Single mutations in a nanobody designed against the toxin RelE

The nanobody covered a mostly helical surface, with adjoining strand and loop residues, on the addiction module toxin RelE from Candidatus Saccharibacteria. All structures and outcomes here were computed predictions, not laboratory measurements.

Target sequence: MLSFEQTPEFKKDLKALSKRWRSLESDIASAEAALRVIYSGEEEIYRQFFALNRATVITKTETAEAVKMRLDCKSIGNDKKTRLVFVAVKTEGTIRFVELYAKNQKPREDTKRIKKYLE

Starting nanobody sequence: DVQLVESGGGLVQPGGSLRLSCAASGFPFGFAVMGWFRQAPGKEREFIGAILDGFDMTFYAVSEKGRFTISRDNSKNTLYLQMNSLRPEDTAVYYCAAYFYSRSTSRFVRYWGQGTLVTVSS

Backbone model:
Amino acid sequence: MLSFEQTPEFKKDLKALSKRWRSLESDIASAEAALRVIYSGEEEIYRQFFALNRATVITKTETAEAVKMRLDCKSIGNDKKTRLVFVAVKTEGTIRFVELYAKNQKPREDTKRIKKYLE
Amino acid sequence: DVQLVESGGGLVQPGGSLRLSCAASGFPFGFAVMGWFRQAPGKEREFIGAILDGFDMTFYAVSEKGRFTISRDNSKNTLYLQMNSLRPEDTAVYYCAAYFYSRSTSRFVRYWGQGTLVTVSS
């Protein structure tokens, strides 16, 4: 029973980027569908997800992990510019979307934001 | 209406190859998790692999890795399963599945095709 939440900062990111890339809300729904499969408790799927170099564990605690993944935005094709940052809280069964950004706007994730939502 | 129609099944000798197709309609193909499953007689439905449209990522069950390849053609809304080096134990009904967020019901939904039979026998 995995639950998904969007942080206020993520909602602001999504709103801003969706002005340019109209498919982003659908792309996020697609990412949620994928994450429900990846975090389903099936170890082989989870392992393959991280083995494909499409996602990176930024940091983790005993109860949570912060992950950055590539998000292919349909509006901008398959150039793989967009990044989705989430925190998976394993003890809660919750995934919090923390940040959405384009690589041409910033080179990496906001670590202060991530620390805020790790606990 | 969501439709998933598998085709390409049939009788094949051990060591042979088959390519299965799944024609999809009635949902945003490019925003769905698409997958292949199979069910041998008297067994539970078994995961083969999945492709995450939008992420260009494909996953496989460990046992099927290297013999089976999943691909897609977004211009035809079609998912494929290429099966090589087939063995008698690959005999099963093969199912296409789609998993996506339904805006009309505000829920994640899964749809199954009707299946296509693959028989591997001498």

Residues were numbered sequentially along each chain, not by an antibody scheme. Each variant added one mutation to the best design so far and was compared with it.

The first variant changed D to R at position 56 in CDR2, where the aspartate had only grazed target R54, D72 and K80. Following this mutation, the complex showed improved predicted binding, and R56 was carried forward. The arginine lay against target D72, N78 and D79, forming a salt bridge with D72 and a hydrogen bond to the G77 backbone. Binder F55 and F59 also gained hydrophobic contacts. Replacing a negative charge with a hydrogen bond donor probably suited this acidic loop.

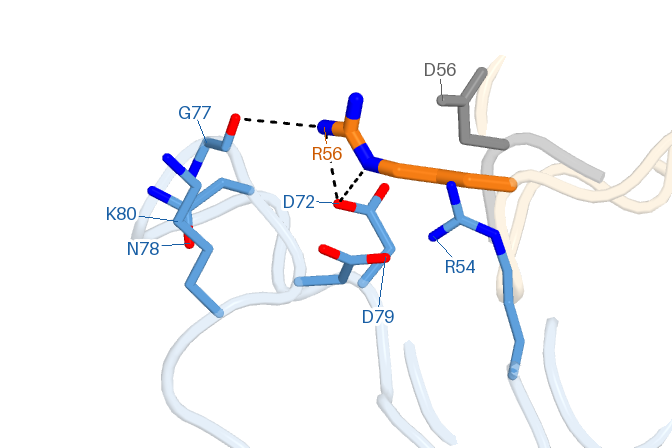
D to R at position 56, with the old side chain gray, the new one orange, and target residues including D72, G77, N78 and D79 blue. Only one of the repeated predictions is pictured each time, with dashes for its possible hydrogen bonds; a bond that most other predictions lack is treated as absent in the text.

In CDR3, Y to I at position 101 replaced a ring that rested on target A29. The variant's predicted affinity was far lower than that of the best design so far, and Y101 stayed. No reliable binding pose emerged, so new contacts could not explain the result.

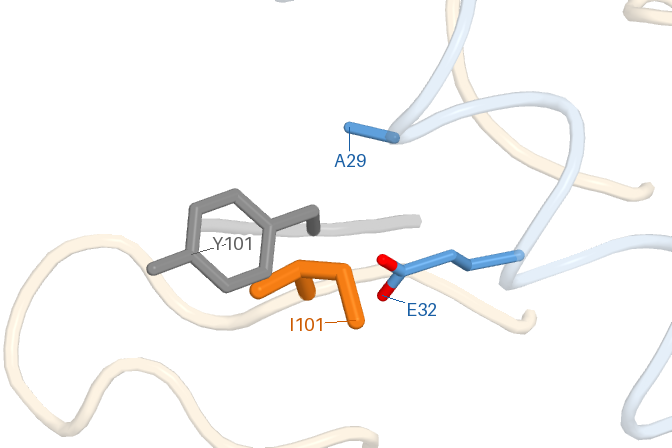
Y to I at position 101, near target A29 and E32.

G to K at position 54 added a long side chain to a CDR2 residue that shared a backbone hydrogen bond with target D72. Binding was expected to be weaker, and the lysine was dropped. It reached target D27 and S30, forming a salt bridge with D27, but binder G30 lost its backbone hydrogen bond to target K74, and binder F55 left target L35 and I38. Its bulk may have displaced its neighbors.

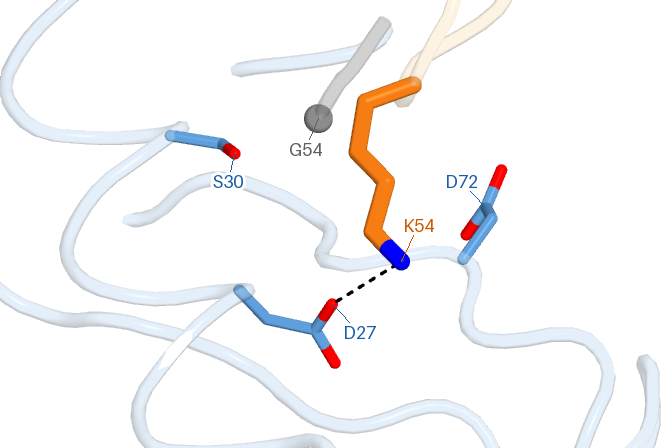
G to K at position 54, with target D27, S30 and D72.

Y to D at position 99 altered a CDR3 residue lying against target A33, R36 and V37. The predicted result was a setback, and Y99 was retained. The aspartate only brushed target A33 and V37, and binder R103 lost its hydrogen bond to target S26. A short, charged side chain apparently could not cover the helix as the ring had.

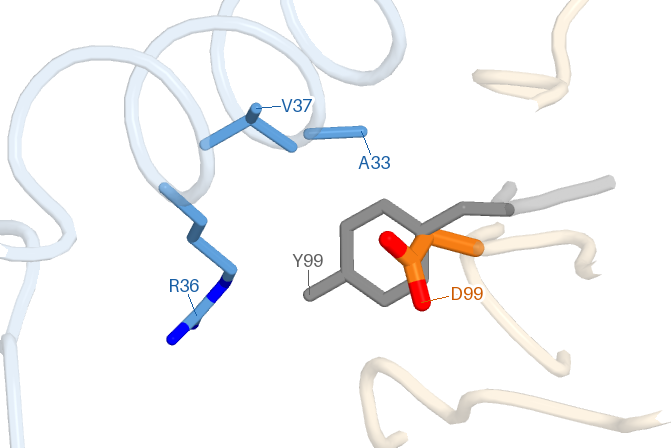
Y to D at position 99, facing target A33, R36 and V37.

F to L at position 59 reduced a CDR2 side chain that contacted target I38, I45, Q48 and F49. After this mutation, modelled binding improved, and L59 was carried forward. The leucine kept target I45 and Q48, while binder F108 lost contact with target R36. A smaller hydrophobic residue may have fitted more easily, but the contacts did not explain the gain.

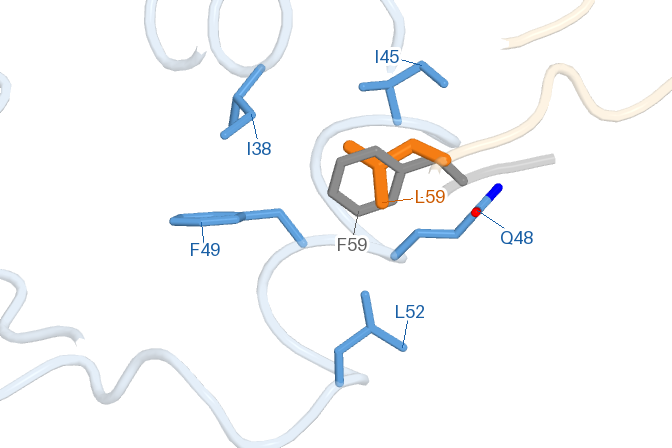
F to L at position 59, among target I38, I45, Q48 and F49.

In CDR1, F to M at position 31 replaced a residue that touched target S26, D27, S30 and K74 and hydrogen bonded to S30 through its backbone. Computed affinity came out lower, so F31 stayed. The methionine found no stable contact and the nanobody shifted, with binder V33 moving from target A33 and A34 to V37. The rigid ring probably helped fix the binder's orientation.

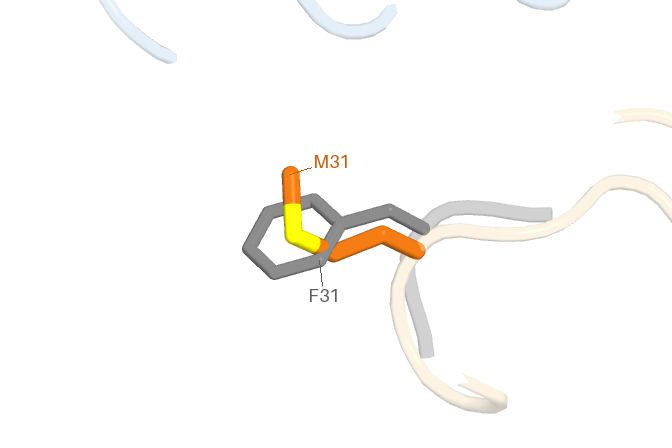
F to M at position 31, with the old binder laid onto the new pose and no target residue close enough to draw.

G to A at position 54 placed a methyl group on the residue whose backbone paired with that of target D72. Binding was expected to be far stronger than for the best design so far, and A54 was carried forward. The alanine preserved the hydrogen bond and nestled against target S30 and A31, although binder F55 lost contact with target F49. The methyl likely filled a space too small for lysine, and may also have stiffened the loop.

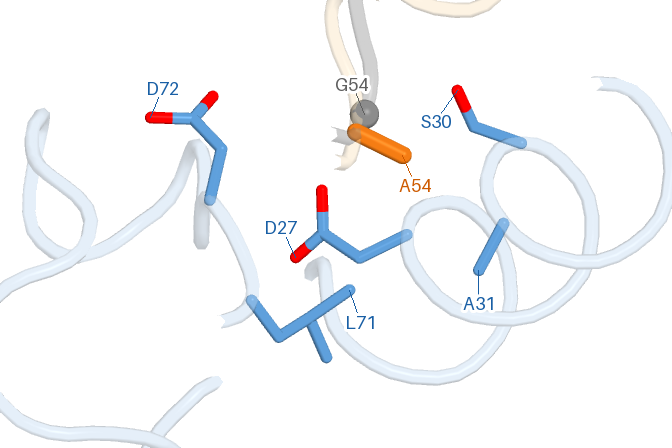
G to A at position 54, beside target S30, A31 and D72.

T to A at position 58 trimmed a CDR2 residue in marginal contact with target Q48 and L52. The prediction amounted to a neutral change, and T58 was kept. The alanine remained just as peripheral, while binder M57 lost contact with target L52. The threonine side chain seemed to contribute little.

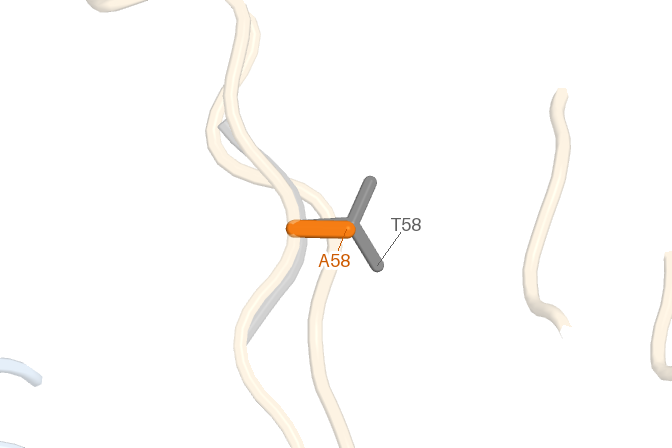
T to A at position 58, with no target residue near enough to show.

F to P at position 108 replaced a CDR3 ring set against target E32, A33 and R36. With this mutation, the complex showed severely impaired predicted binding, and F108 stayed. The proline made only glancing contact with target R36. Loss of the broad aromatic surface was the likely cause, perhaps compounded by proline's constraint on the backbone.

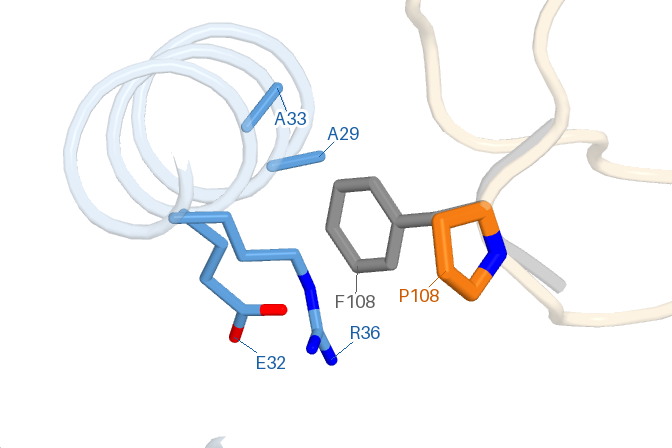
F to P at position 108, near target A29, E32, A33 and R36.

R to H at position 56 exchanged the arginine that engaged target D72, G77, N78 and D79. Predicted affinity appeared about the same, and R56 was retained. The histidine packed against and hydrogen bonded to target D72 and D79, and its backbone bonded to target R54. This suggested that a donor without negative charge was enough here, and that a salt bridge was optional.

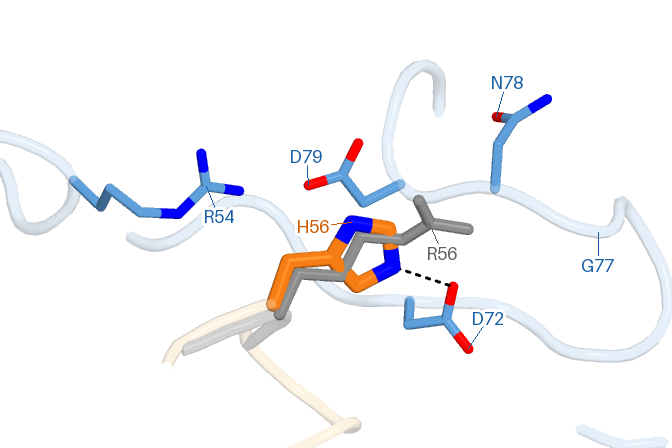
R to H at position 56, with target R54, D72, G77, N78 and D79.

F to L at position 108 put a branched aliphatic side chain where the ring met target E32, A33 and R36. Binding was expected to be far weaker, and the leucine was not adopted. It touched target V37 instead, the pose moved, and binder F31 lost its packing with target S26 and D27 and its hydrogen bond to S30. Hydrophobicity alone apparently could not substitute for the ring's size and shape.

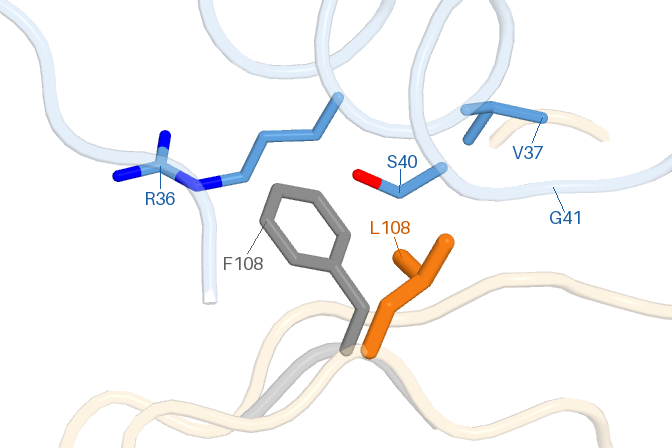
F to L at position 108, with the old binder laid onto the new pose beside target R36, V37, S40 and G41.

D to N at position 53 neutralized a CDR2 residue that formed a salt bridge with target K74. The computed outcome was essentially neutral, and D53 stayed. The asparagine only skimmed target S30, D72 and K74. The lost salt bridge had probably added little, as is common when water competes for the charges.

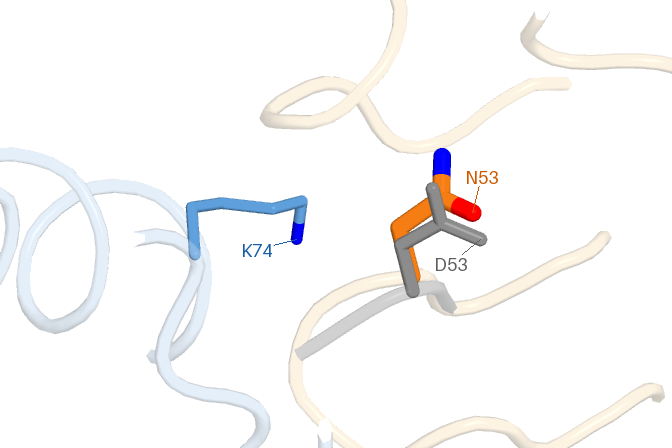
D to N at position 53, next to target K74.

V to S at position 33 introduced a hydroxyl where the CDR1 valine sat against target A33 and A34. Following this mutation, modelled binding was greatly impaired, and the valine was kept. The serine hydrogen bonded to the backbone of target A34, and binder V62 gained a backbone hydrogen bond to target E44, but binder L59 left target I45. The polar contacts seemingly did not repay the lost nonpolar packing.

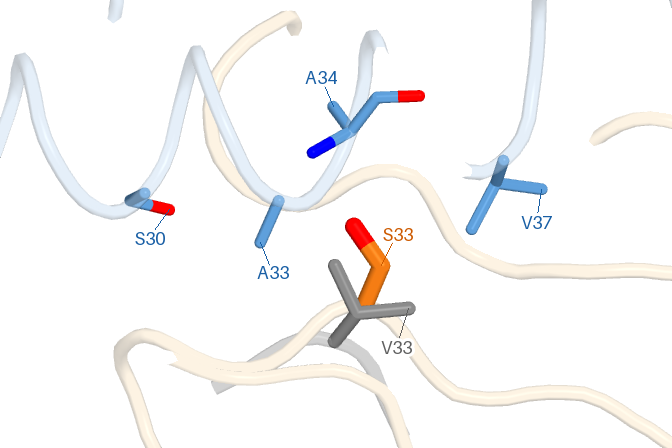
V to S at position 33, facing target S30, A33, A34 and V37.

F to Y at position 108 added a hydroxyl to the ring covering target E32, A33 and R36. The variant's computed affinity roughly matched that of the best design so far, and F108 remained. The tyrosine kept those contacts and added hydrogen bonds to target E32 and the A29 backbone. Together with the proline and leucine results, this pointed to the aromatic ring as the feature that mattered.

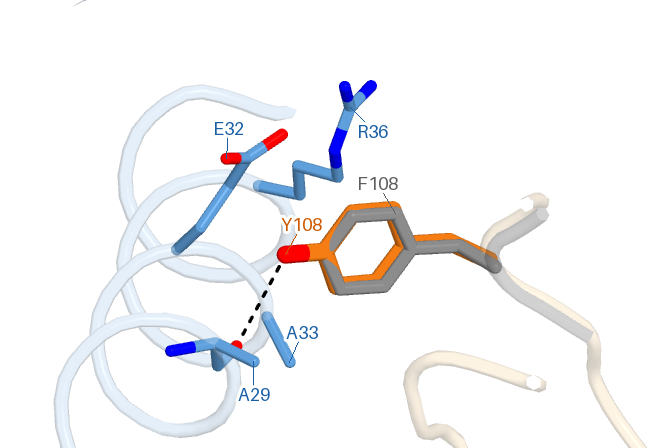
F to Y at position 108, against target A29, E32, A33 and R36.

F to M at position 55 changed a CDR2 residue surrounded by target A31, A34, L35, I38, M69 and L84, with a backbone hydrogen bond to target R54. Binding was expected to be weaker, and F55 was retained. The methionine kept that bond and touched target A34, I38, F49 and M69, but no longer A31, L35 or L84. Although binder Y99 gained a hydrogen bond to target R36, the slimmer side chain probably filled this hydrophobic pocket less well.

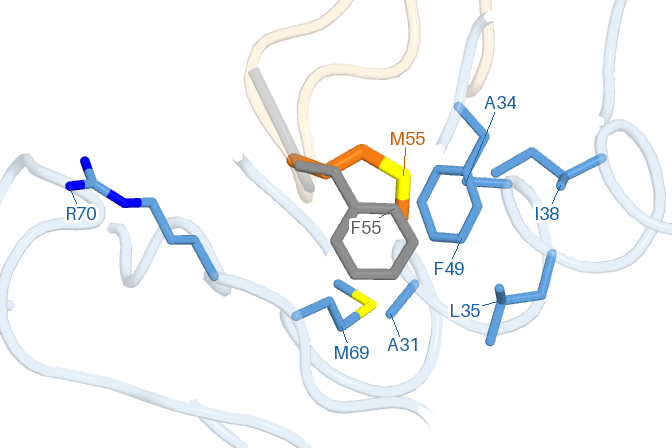
F to M at position 55, among target A31, A34, L35, I38, F49 and M69.

L to D at position 52 placed a charge where the CDR2 leucine met target A34, V37 and I38. The prediction was a large setback, and the leucine stayed. The aspartate contacted only target A34, while binder R56 lost its hydrogen bond to target G77 and its packing with D79. Holding a carboxylate against a nonpolar patch was probably costly.

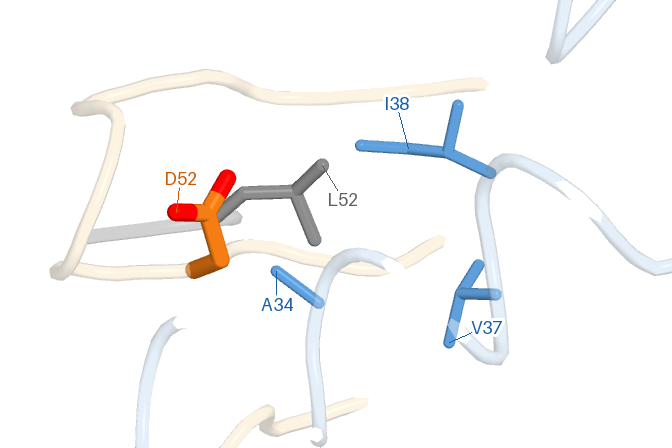
L to D at position 52, beside target A34, V37 and I38.

The best design overall combined D to R at position 56, F to L at position 59 and G to A at position 54. It ranked far above the start in predicted binding, and its interface was modelled with confidence.

Final nanobody sequence: DVQLVESGGGLVQPGGSLRLSCAASGFPFGFAVMGWFRQAPGKEREFIGAILDAFRMTLYAVSEKGRFTISRDNSKNTLYLQMNSLRPEDTAVYYCAAYFYSRSTSRFVRYWGQGTLVTVSS

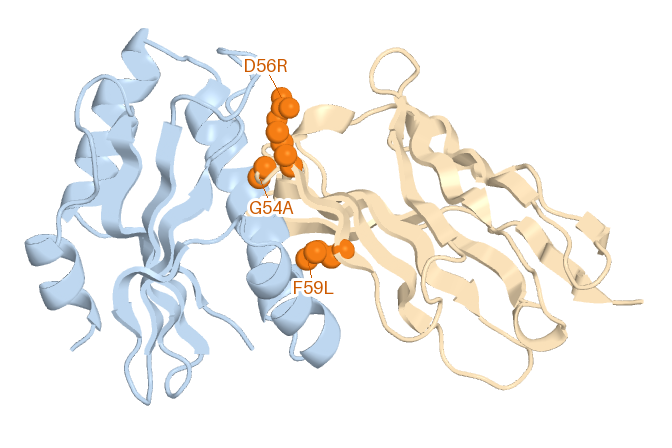
The final complex, with the target pale blue, the binder pale orange and side chains that differ from the start as orange spheres.

Overall, the predictions favored a binder that covered the target helix from A29 to I38 with closely fitting nonpolar side chains: valine at binder position 33, leucine at 52, and phenylalanine at 55 reaching toward target M69 and L84. Around this core they favored aromatic rings at binder positions 31, 99, 101 and 108, the last accepting phenylalanine or tyrosine. Position 54 did best with a small alanine, position 59 with leucine, and position 56 with arginine or histidine facing target D72 and D79. Binder positions 53 and 58 tolerated the mutations tried.

The predictions argued against polar or charged residues in the core, nonaromatic replacements for the surrounding rings, a long side chain at binder position 54, and a negative charge beside the target's acidic loop. On this surface, an added hydrogen bond or salt bridge did not make up for losing the core packing.